The target is a DUF732 domain-containing protein from a Mycobacterium species.

Target sequence: MGRNILALTATIAAGIMLAGCGDGRDTAASSTTATTSVSPAEAIAKWGSDHFSSSLDDIGKDFTWIGGAMQGLDFTDARAACRDLDTNVNKLEAKLPTPDRVLTGHVSVVVENLREFSQRCQGLNPQTTEAQLQEMSSYRKQAETAMNEAVQMVKRAQQAS

Starting nanobody, numbered sequentially along the chain: QVQLVESGGGLVQPGGSLRLSCAASGFTVDGLDTAWFRQAPGKEREGVSWLRAFPSITTYVDSVKDRFTISRHNANNTVYLQMNMLKPEDTAIYYCAAPTRGGSDYDESAYGYWGQGTQVTVSS

Predicted structure:
């Protein structure tokens, strides 16, 4: 028996590639008694719309915030942005597992590396060394790589649906 | 301090192409969002395209979608706007910009770092 997954619509700020994506998961009010399974692509696409799009937007806004605060050398504001990032990393973690094992792997790497980043960035101050910034950058880059893989999987699934 | 310098503007016929460049100094483009805005004669400045740095996502206003492409080349700290199938209504001064602080995000009030602009003129 397949699974009909109810979507929670989240309000998504404009500006992410997944926002405004067409949604092909509207099912007729009556289940077709035969349509009880969801293809792998449909499951990934639905998880992306229900959970991933809002996390992408929130995390992206946090990085914009951190970058702007650090350009202005406002360490108090940077630490506040880092606490918000930590909250959004926790929210993303709560959406695991995804319906696809490979996607779950990518999102888990994102969560792991963004947690290391956010823990360190919550301590940003005028004495933060270049070596400490480089360490944080390494976690960010690892998270970026995994995030881009996850985004591509969801995007391809949405296009195939 | 972030400094942005645009180049690549010019005169082009309708249907032609131009590539604008935004050279950044004082920060890496890898770490910040970047956007292109334009101001046509007698009009308010409007957003055209946005590049979010993390994750790497591009967004466009409907009037340029599928004709313009924003991209980032970290090796030379440059953001590009490739403009294809240009129309007379694309005539404007084009500005690259970077935000000063997080927030939403398409509105120009979120942007505190601006280039001086480069003129694009589309006419026969």

Every structure described here, and every gain, loss or lack of change, is computed rather than measured.

## Trial 1

Q: In the binder, CDR2 Ala53 grazes target Arg140 and Glu144, while CDR3 Arg101 rests against target Trp65 and forms a salt bridge with target Asp77. What do Ala53Met and Arg101Met do together?

A: The variant ranks worse, so the starting design remains the parent, the best design so far. No reliable pose emerges. Losing the salt bridge or crowding position 53 could each be responsible.

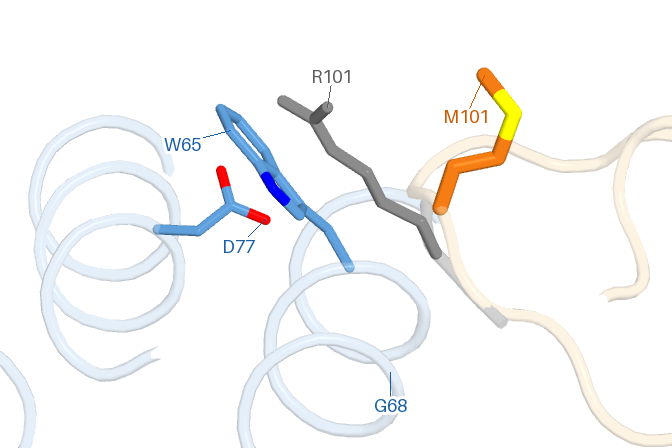
Arg101Met beside target Trp65, Gly68 and Asp77, with the old side chain gray, the new one orange and target residues blue. Each close-up shows one of several predicted models, with close polar atoms joined by dashes; the text goes by what most predictions agree on, which may be fewer bonds.

## Trial 2

Q: CDR2 Pro55 lies against target Met147, and CDR3 Gly103 brushes target Lys61. How does Pro55Gly with Gly103Ser fare?

A: The pair is predicted to be beneficial and is carried forward. In a shifted pose, Gly55 makes a backbone hydrogen bond to target Glu144, and binder Gly26 gains one to target Gln71. Ser103 has no lasting contact. Removing the proline ring may free the backbone for bonding, though neither substitution is tested alone.

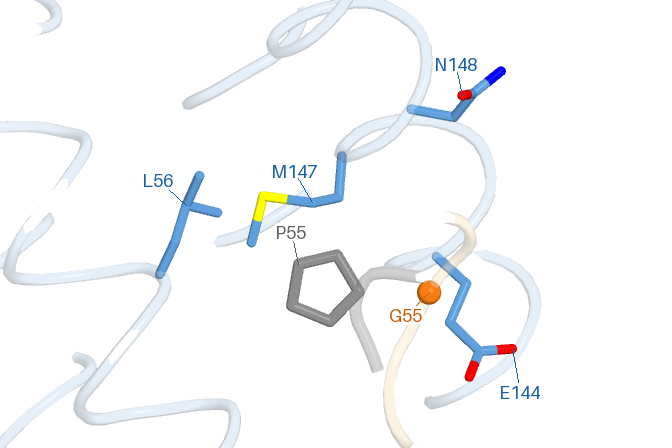
Pro55Gly near target Glu144, Met147 and Asn148.

## Trial 3

Q: CDR3 Pro99 sits against target Thr64 in the starting design but has no steady contact in the current parent. What follows from Pro99Ala?

A: The modelled interaction gets stronger, and this becomes the parent. The pose moves, yet Ala99 only skims target Thr64. So light a contact hardly explains the gain, which may come from a less constrained loop.

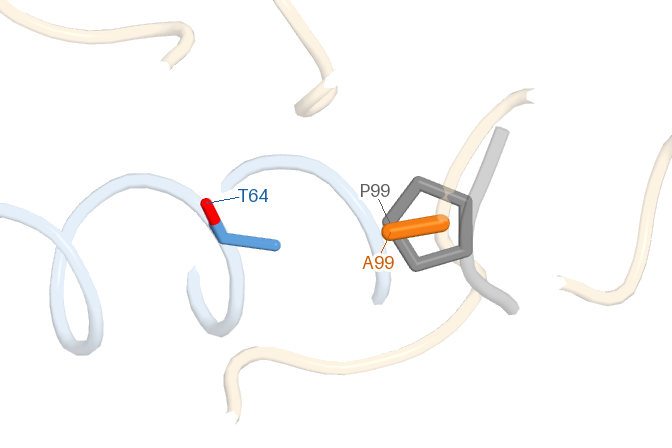
Pro99Ala near target Thr64, with the old binder laid onto the new pose.

## Trial 4

Q: Neither Tyr106 nor Asp107 in CDR3 keeps contact with the target. What is the effect of Tyr106Gln with Asp107Lys?

A: It is predicted to be neutral, and the parent stays. The pose shifts, but the new residues also lack steady contacts, which probably explains why even a charge reversal matters little.

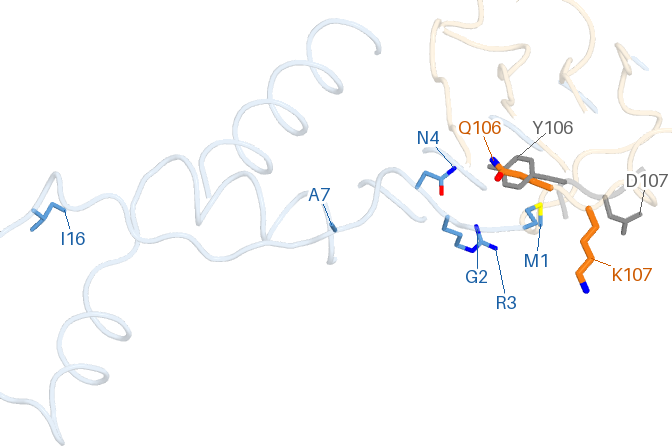
Tyr106Gln and Asp107Lys, with target Met1, Arg3, Asn4 and Ile16.

## Trial 5

Q: CDR1 Asp33 nestles against target Thr64 and hydrogen-bonds to it. What happens with Asp33Met?

A: The variant is predicted to bind far worse and is dropped. Met33 scarcely reaches target Thr64, and in the altered pose binder Arg52 loses its packing against target Gly60. A regained salt bridge between binder Arg101 and target Asp77 does not compensate. The threonine hydroxyl seems to need a short hydrogen-bonding partner, which methionine cannot mimic.

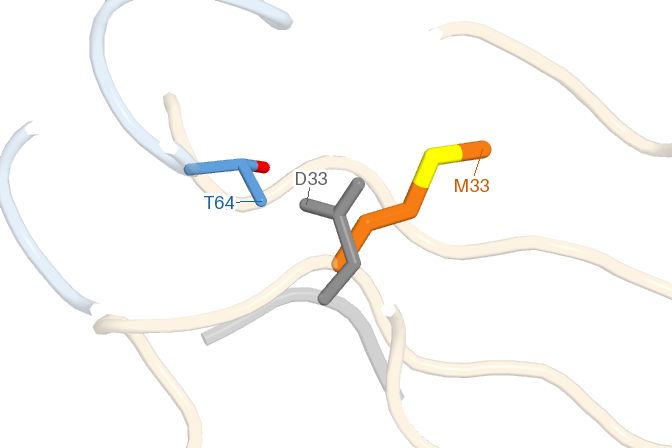
Asp33Met beside target Thr64.

## Trial 6

Q: In the current parent, CDR3 Ser103 lightly touches target Lys61. How does Ser103Glu compare?

A: It ranks about the same and is not kept. Despite a shift in pose, Glu103 still only brushes the lysine. Nearby opposite charges apparently offer little unless they settle into a salt bridge.

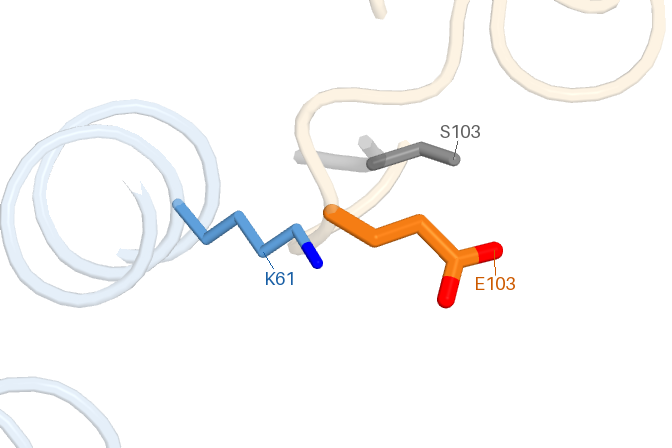
Ser103Glu beside target Lys61.

## Trial 7

Q: CDR2 Phe54 sits among target Ile59, Phe63, Leu114, Arg140, Ala143, Glu144 and Met147, whereas binder Ser56 has no steady partner. What comes of Phe54Tyr with Ser56Val?

A: The pair is predicted to be severely damaging, gives no dependable pose and is discarded. Tyrosine's hydroxyl may be hard to bury in this largely nonpolar pocket, although Ser56Val could share the blame.

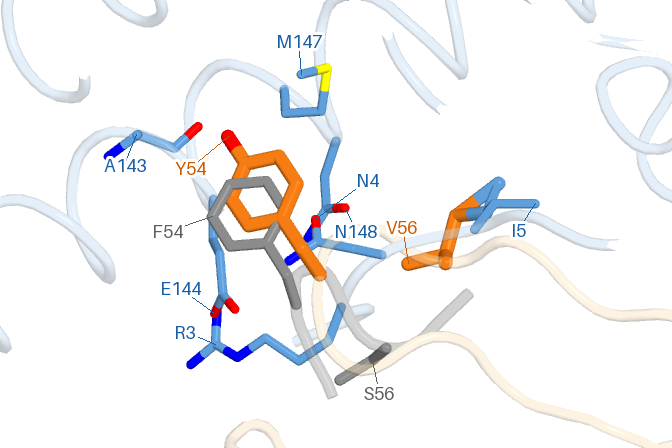
Phe54Tyr and Ser56Val, with target Ala143, Glu144, Met147 and Asn148.

## Trial 8

Q: Binder Phe54 occupies that pocket, and CDR3 Gly102 grazes target Lys61, Thr64 and Trp65. What about Phe54Lys with Gly102Ala?

A: This ranks far worse, and the parent stands. The binder cannot be placed with confidence. Burying a charge close to target Arg140 is a likely cost, and alanine might also restrict CDR3.

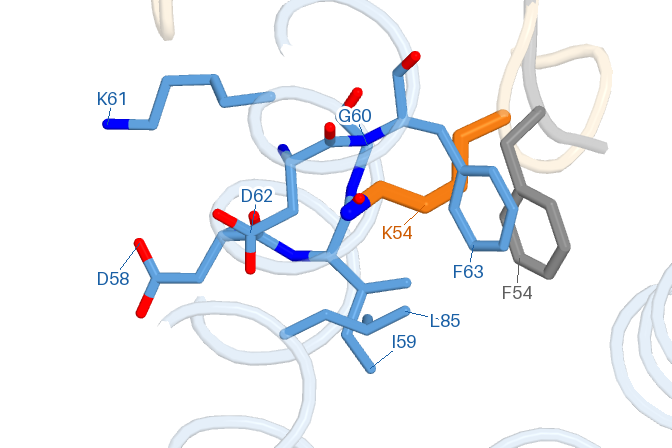
Phe54Lys laid onto the earlier design's pose, near target Ile59, Gly60 and Phe63.

## Trial 9

Q: Binder Asp33 hydrogen-bonds to target Thr64, and binder Gly55 has its backbone bond to target Glu144. How do Asp33Gln and Gly55Ser fare?

A: The modelled interaction gets much weaker, and neither is kept. No trustworthy pose is available to inspect. Given trial 5, losing aspartate's short reach or charge is a plausible cause, but Gly55Ser cannot be cleared.

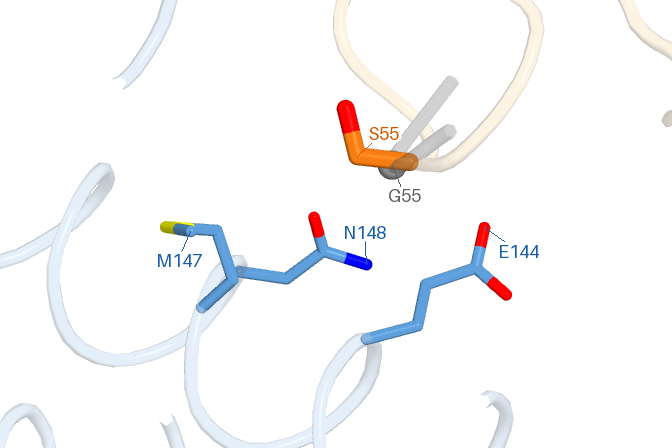
Gly55Ser near target Glu144, Met147 and Asn148.

## Trial 10

Q: CDR3 Tyr106 and Asp107 have no regular target partners. What do Tyr106Lys and Asp107Ile do?

A: They are predicted to be tolerated, without displacing the parent. The pose changes, and neither new side chain engages the target. As in trial 4, these positions appear to lie outside the working interface.

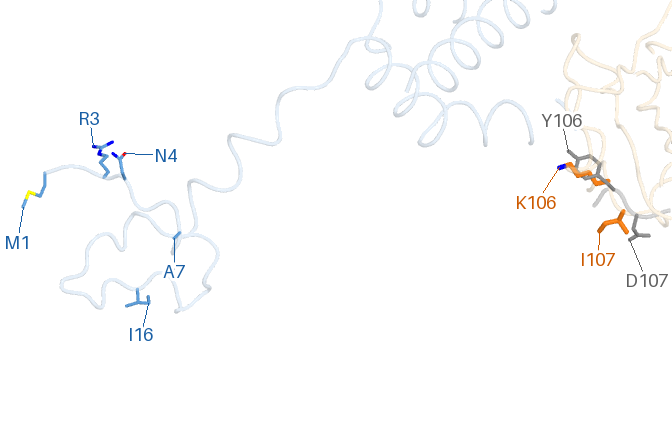
Tyr106Lys and Asp107Ile, with target Met1, Arg3, Asn4 and Ile16.

## Trial 11

Q: Binder Gly55 bonds to target Glu144, and CDR3 Ser104 leans on target Lys61. What is the result of Gly55Met with Ser104His?

A: The ranking is essentially unchanged, so the parent stays. Met55 keeps the backbone bond and packs against target Glu144, Met147 and Asn148, while His104 still meets target Lys61. As the pose shifts, binder Leu32 and Tyr113 reach target Gln71, and binder Phe54 trades target Leu114 for Gly60. The contacts do not explain why the added packing brings no net gain.

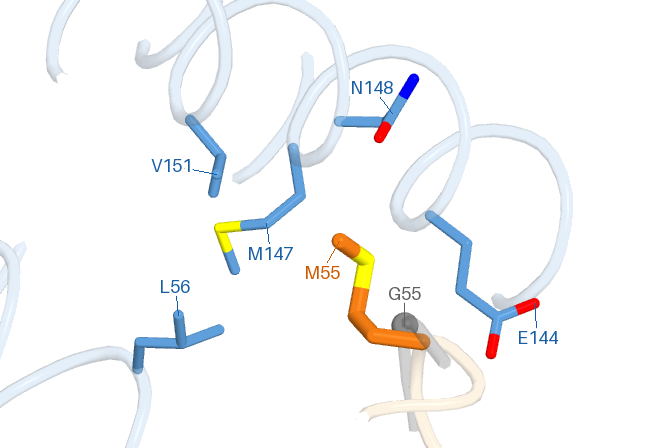
Gly55Met near target Glu144, Met147, Asn148 and Val151.

## Trial 12

Q: In CDR2, Phe54 fills its pocket and Ile57 just reaches target Met147. How does Phe54Leu with Ile57Leu compare?

A: The variant is predicted to bind worse and is set aside. In the new pose, Leu54 retains target Phe63, Arg140, Glu144 and Met147 but loses Ile59, Leu114 and Ala143. Binder Leu57 meets target Ile5. Leucine at 54 probably underfills the pocket, though its effect is not isolated.

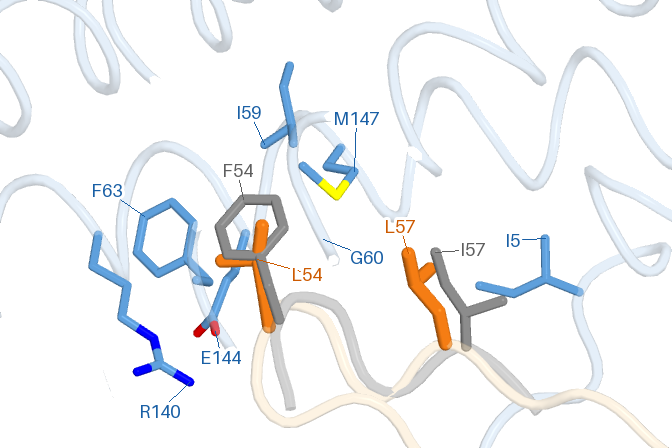
Phe54Leu and Ile57Leu, with target Ile5, Ile59, Phe63, Arg140, Glu144 and Met147.

## Trial 13

Q: CDR1 Leu32 rests on target Gly67, while CDR2 Thr58 makes no consistent contact. What follows from Leu32Ile with Thr58Val?

A: The pair is predicted to be deleterious and is not adopted. The pose moves, and neither new residue holds a contact. Isoleucine branches closer to the backbone and may fit less well over the target's glycine, but losing the threonine hydroxyl could also matter.

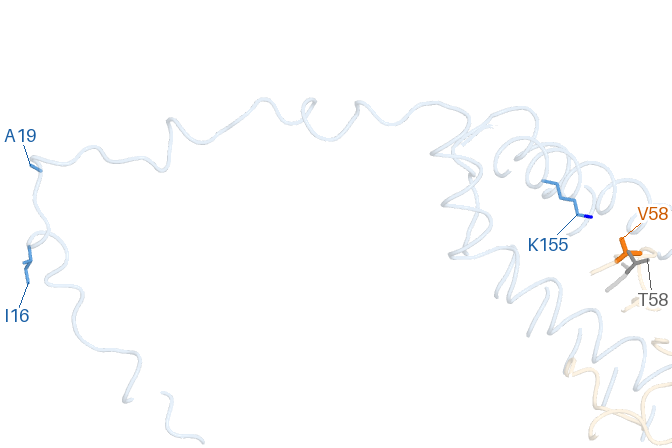
Thr58Val with target Ile16, Ala19 and Lys155.

## Trial 14

Q: CDR1 Asp30 has a backbone hydrogen bond to target Arg140, and binder Ser103 skims target Lys61. What happens with Asp30Lys and Ser103Phe?

A: The variant ranks far worse, with no credible pose, and is rejected. Lysine may be repelled by target Arg140, or the bulky phenylalanine may crowd the surface near target Lys61.

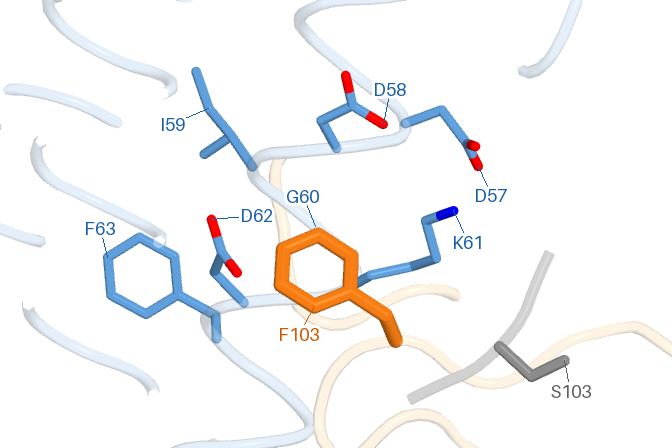
Ser103Phe laid onto the earlier design's pose, near target Asp57, Gly60 and Lys61.

## Trial 15

Q: In CDR2, Gly55 bonds to target Glu144 and Thr59 has no stable contact. What do Gly55Asn and Thr59Ala do?

A: Their combined effect is predicted to be neutral, leaving the parent in place. In a shifted pose, Asn55 preserves the backbone bond, lies against target Met147 and hydrogen-bonds to target Asn148. With trial 11, this suggests that the backbone bond matters more here than side-chain contacts.

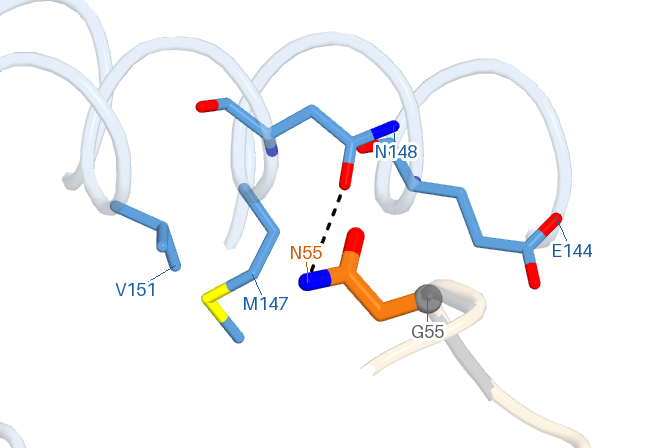
Gly55Asn near target Glu144, Met147, Asn148 and Val151.

## Trial 16

Q: Binder Phe54 sits in its pocket, and CDR3 Thr100 brushes target Gly68. How does Phe54Val with Thr100His fare?

A: The modelled interaction gets much weaker, and the parent is retained. No reliable pose is found. Valine is probably too small for the pocket, in line with the leucine result, although histidine at 100 might also clash.

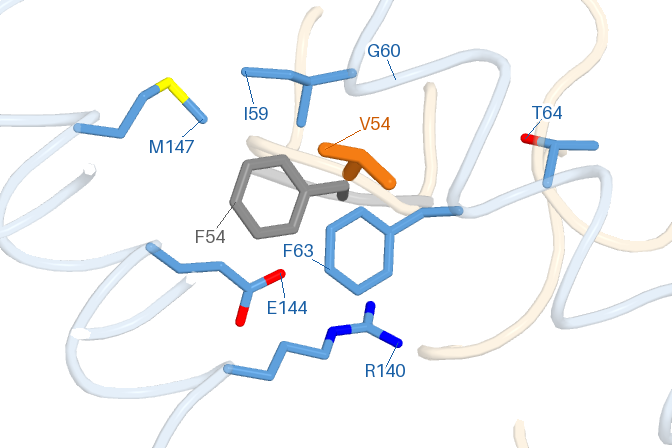
Phe54Val laid onto the earlier design's pose, among target Ile59, Phe63, Arg140 and Met147.

## Trial 17

Q: Binder Ile57 grazes target Met147, and binder Tyr106 has no steady partner. What comes of Ile57Thr with Tyr106Ile?

A: The pair is predicted to be advantageous and gives the new parent. Neither new residue holds a target contact, but the pose shifts and binder Ser104 gains hydrogen bonds to target Asp57 and Lys61. The benefit therefore looks indirect, and neither substitution can claim it alone.

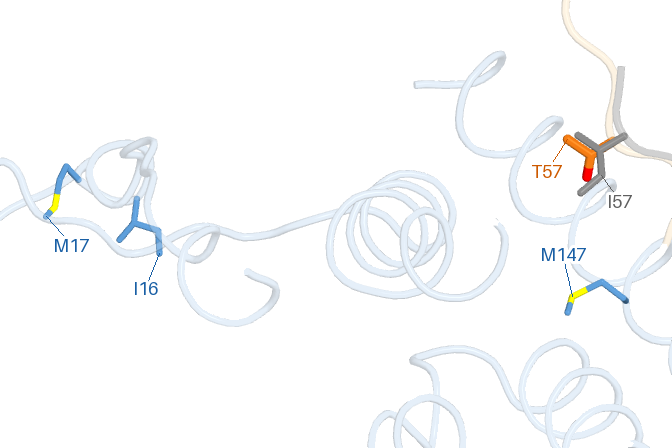
Ile57Thr with target Ile16, Met17 and Met147.

## Trial 18

Q: CDR3 Ser104 now hydrogen-bonds to target Asp57 and Lys61. What does Ser104Gly do?

A: The variant is predicted to bind worse, so serine stays. The pose shifts, and Gly104 has no lasting contact. Losing the hydroxyl and those bonds is the likely cause, perhaps along with a looser loop. Histidine, tolerated in trial 11 before these bonds form, at least keeps contact with target Lys61.

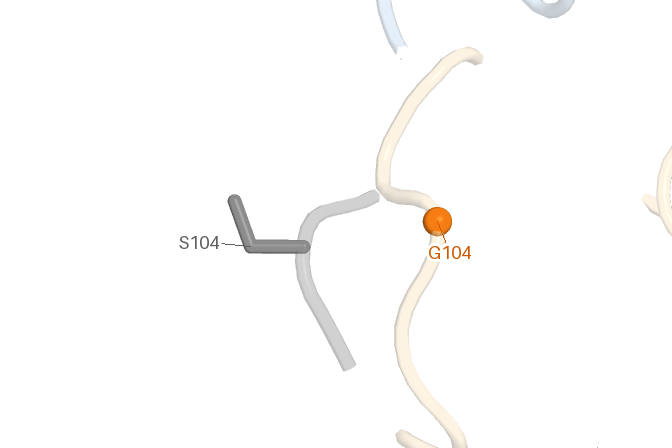
Ser104Gly, with the old binder laid onto the new pose and no target residue close enough to be drawn.

## The final design

The best design comes from trial 17 and ranks far better than the start, with a confidently predicted interface. It carries Pro55Gly, Ile57Thr, Pro99Ala, Gly103Ser and Tyr106Ile.

Final sequence: QVQLVESGGGLVQPGGSLRLSCAASGFTVDGLDTAWFRQAPGKEREGVSWLRAFGSTTTYVDSVKDRFTISRHNANNTVYLQMNMLKPEDTAIYYCAAATRGSSDIDESAYGYWGQGTQVTVSS

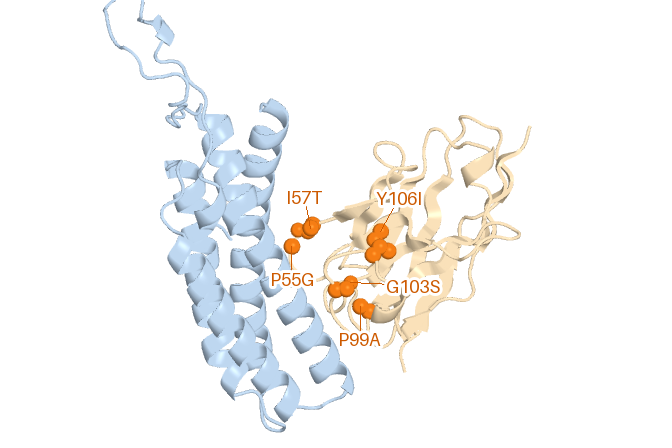
The whole final complex, with the target pale blue, the binder pale orange and side chains that differ from the start as orange spheres.

The predictions favor a binder with phenylalanine at 54, filling the pocket between target helices that includes Ile59, Phe63, Leu114 and Met147. Around it, they favor short polar side chains: Asp33 for target Thr64, and Ser104 for target Asp57 and Lys61. At position 55 they favor a residue that keeps the backbone bond to target Glu144, as glycine, methionine and asparagine all do.

The final model also pairs binder Arg52 with target Asp57 in a salt bridge and lays binder Leu32 on target Gly67. Binder Asp30 and Ala53 make backbone bonds to target Arg140, binder Ser56 bonds to target Asn148, and binder Val2 and Gly26 meet target Gln71.

The predictions argue against replacing Asp33 or removing the side chain at 104, and they prefer alanine to proline at 99. Less certainly, because the evidence comes from paired substitutions, they disfavor smaller, hydroxyl-bearing or charged residues at 54, proline at 55, isoleucine at 32 and lysine at 30. Binder positions 106 and 107 accept varied chemistry.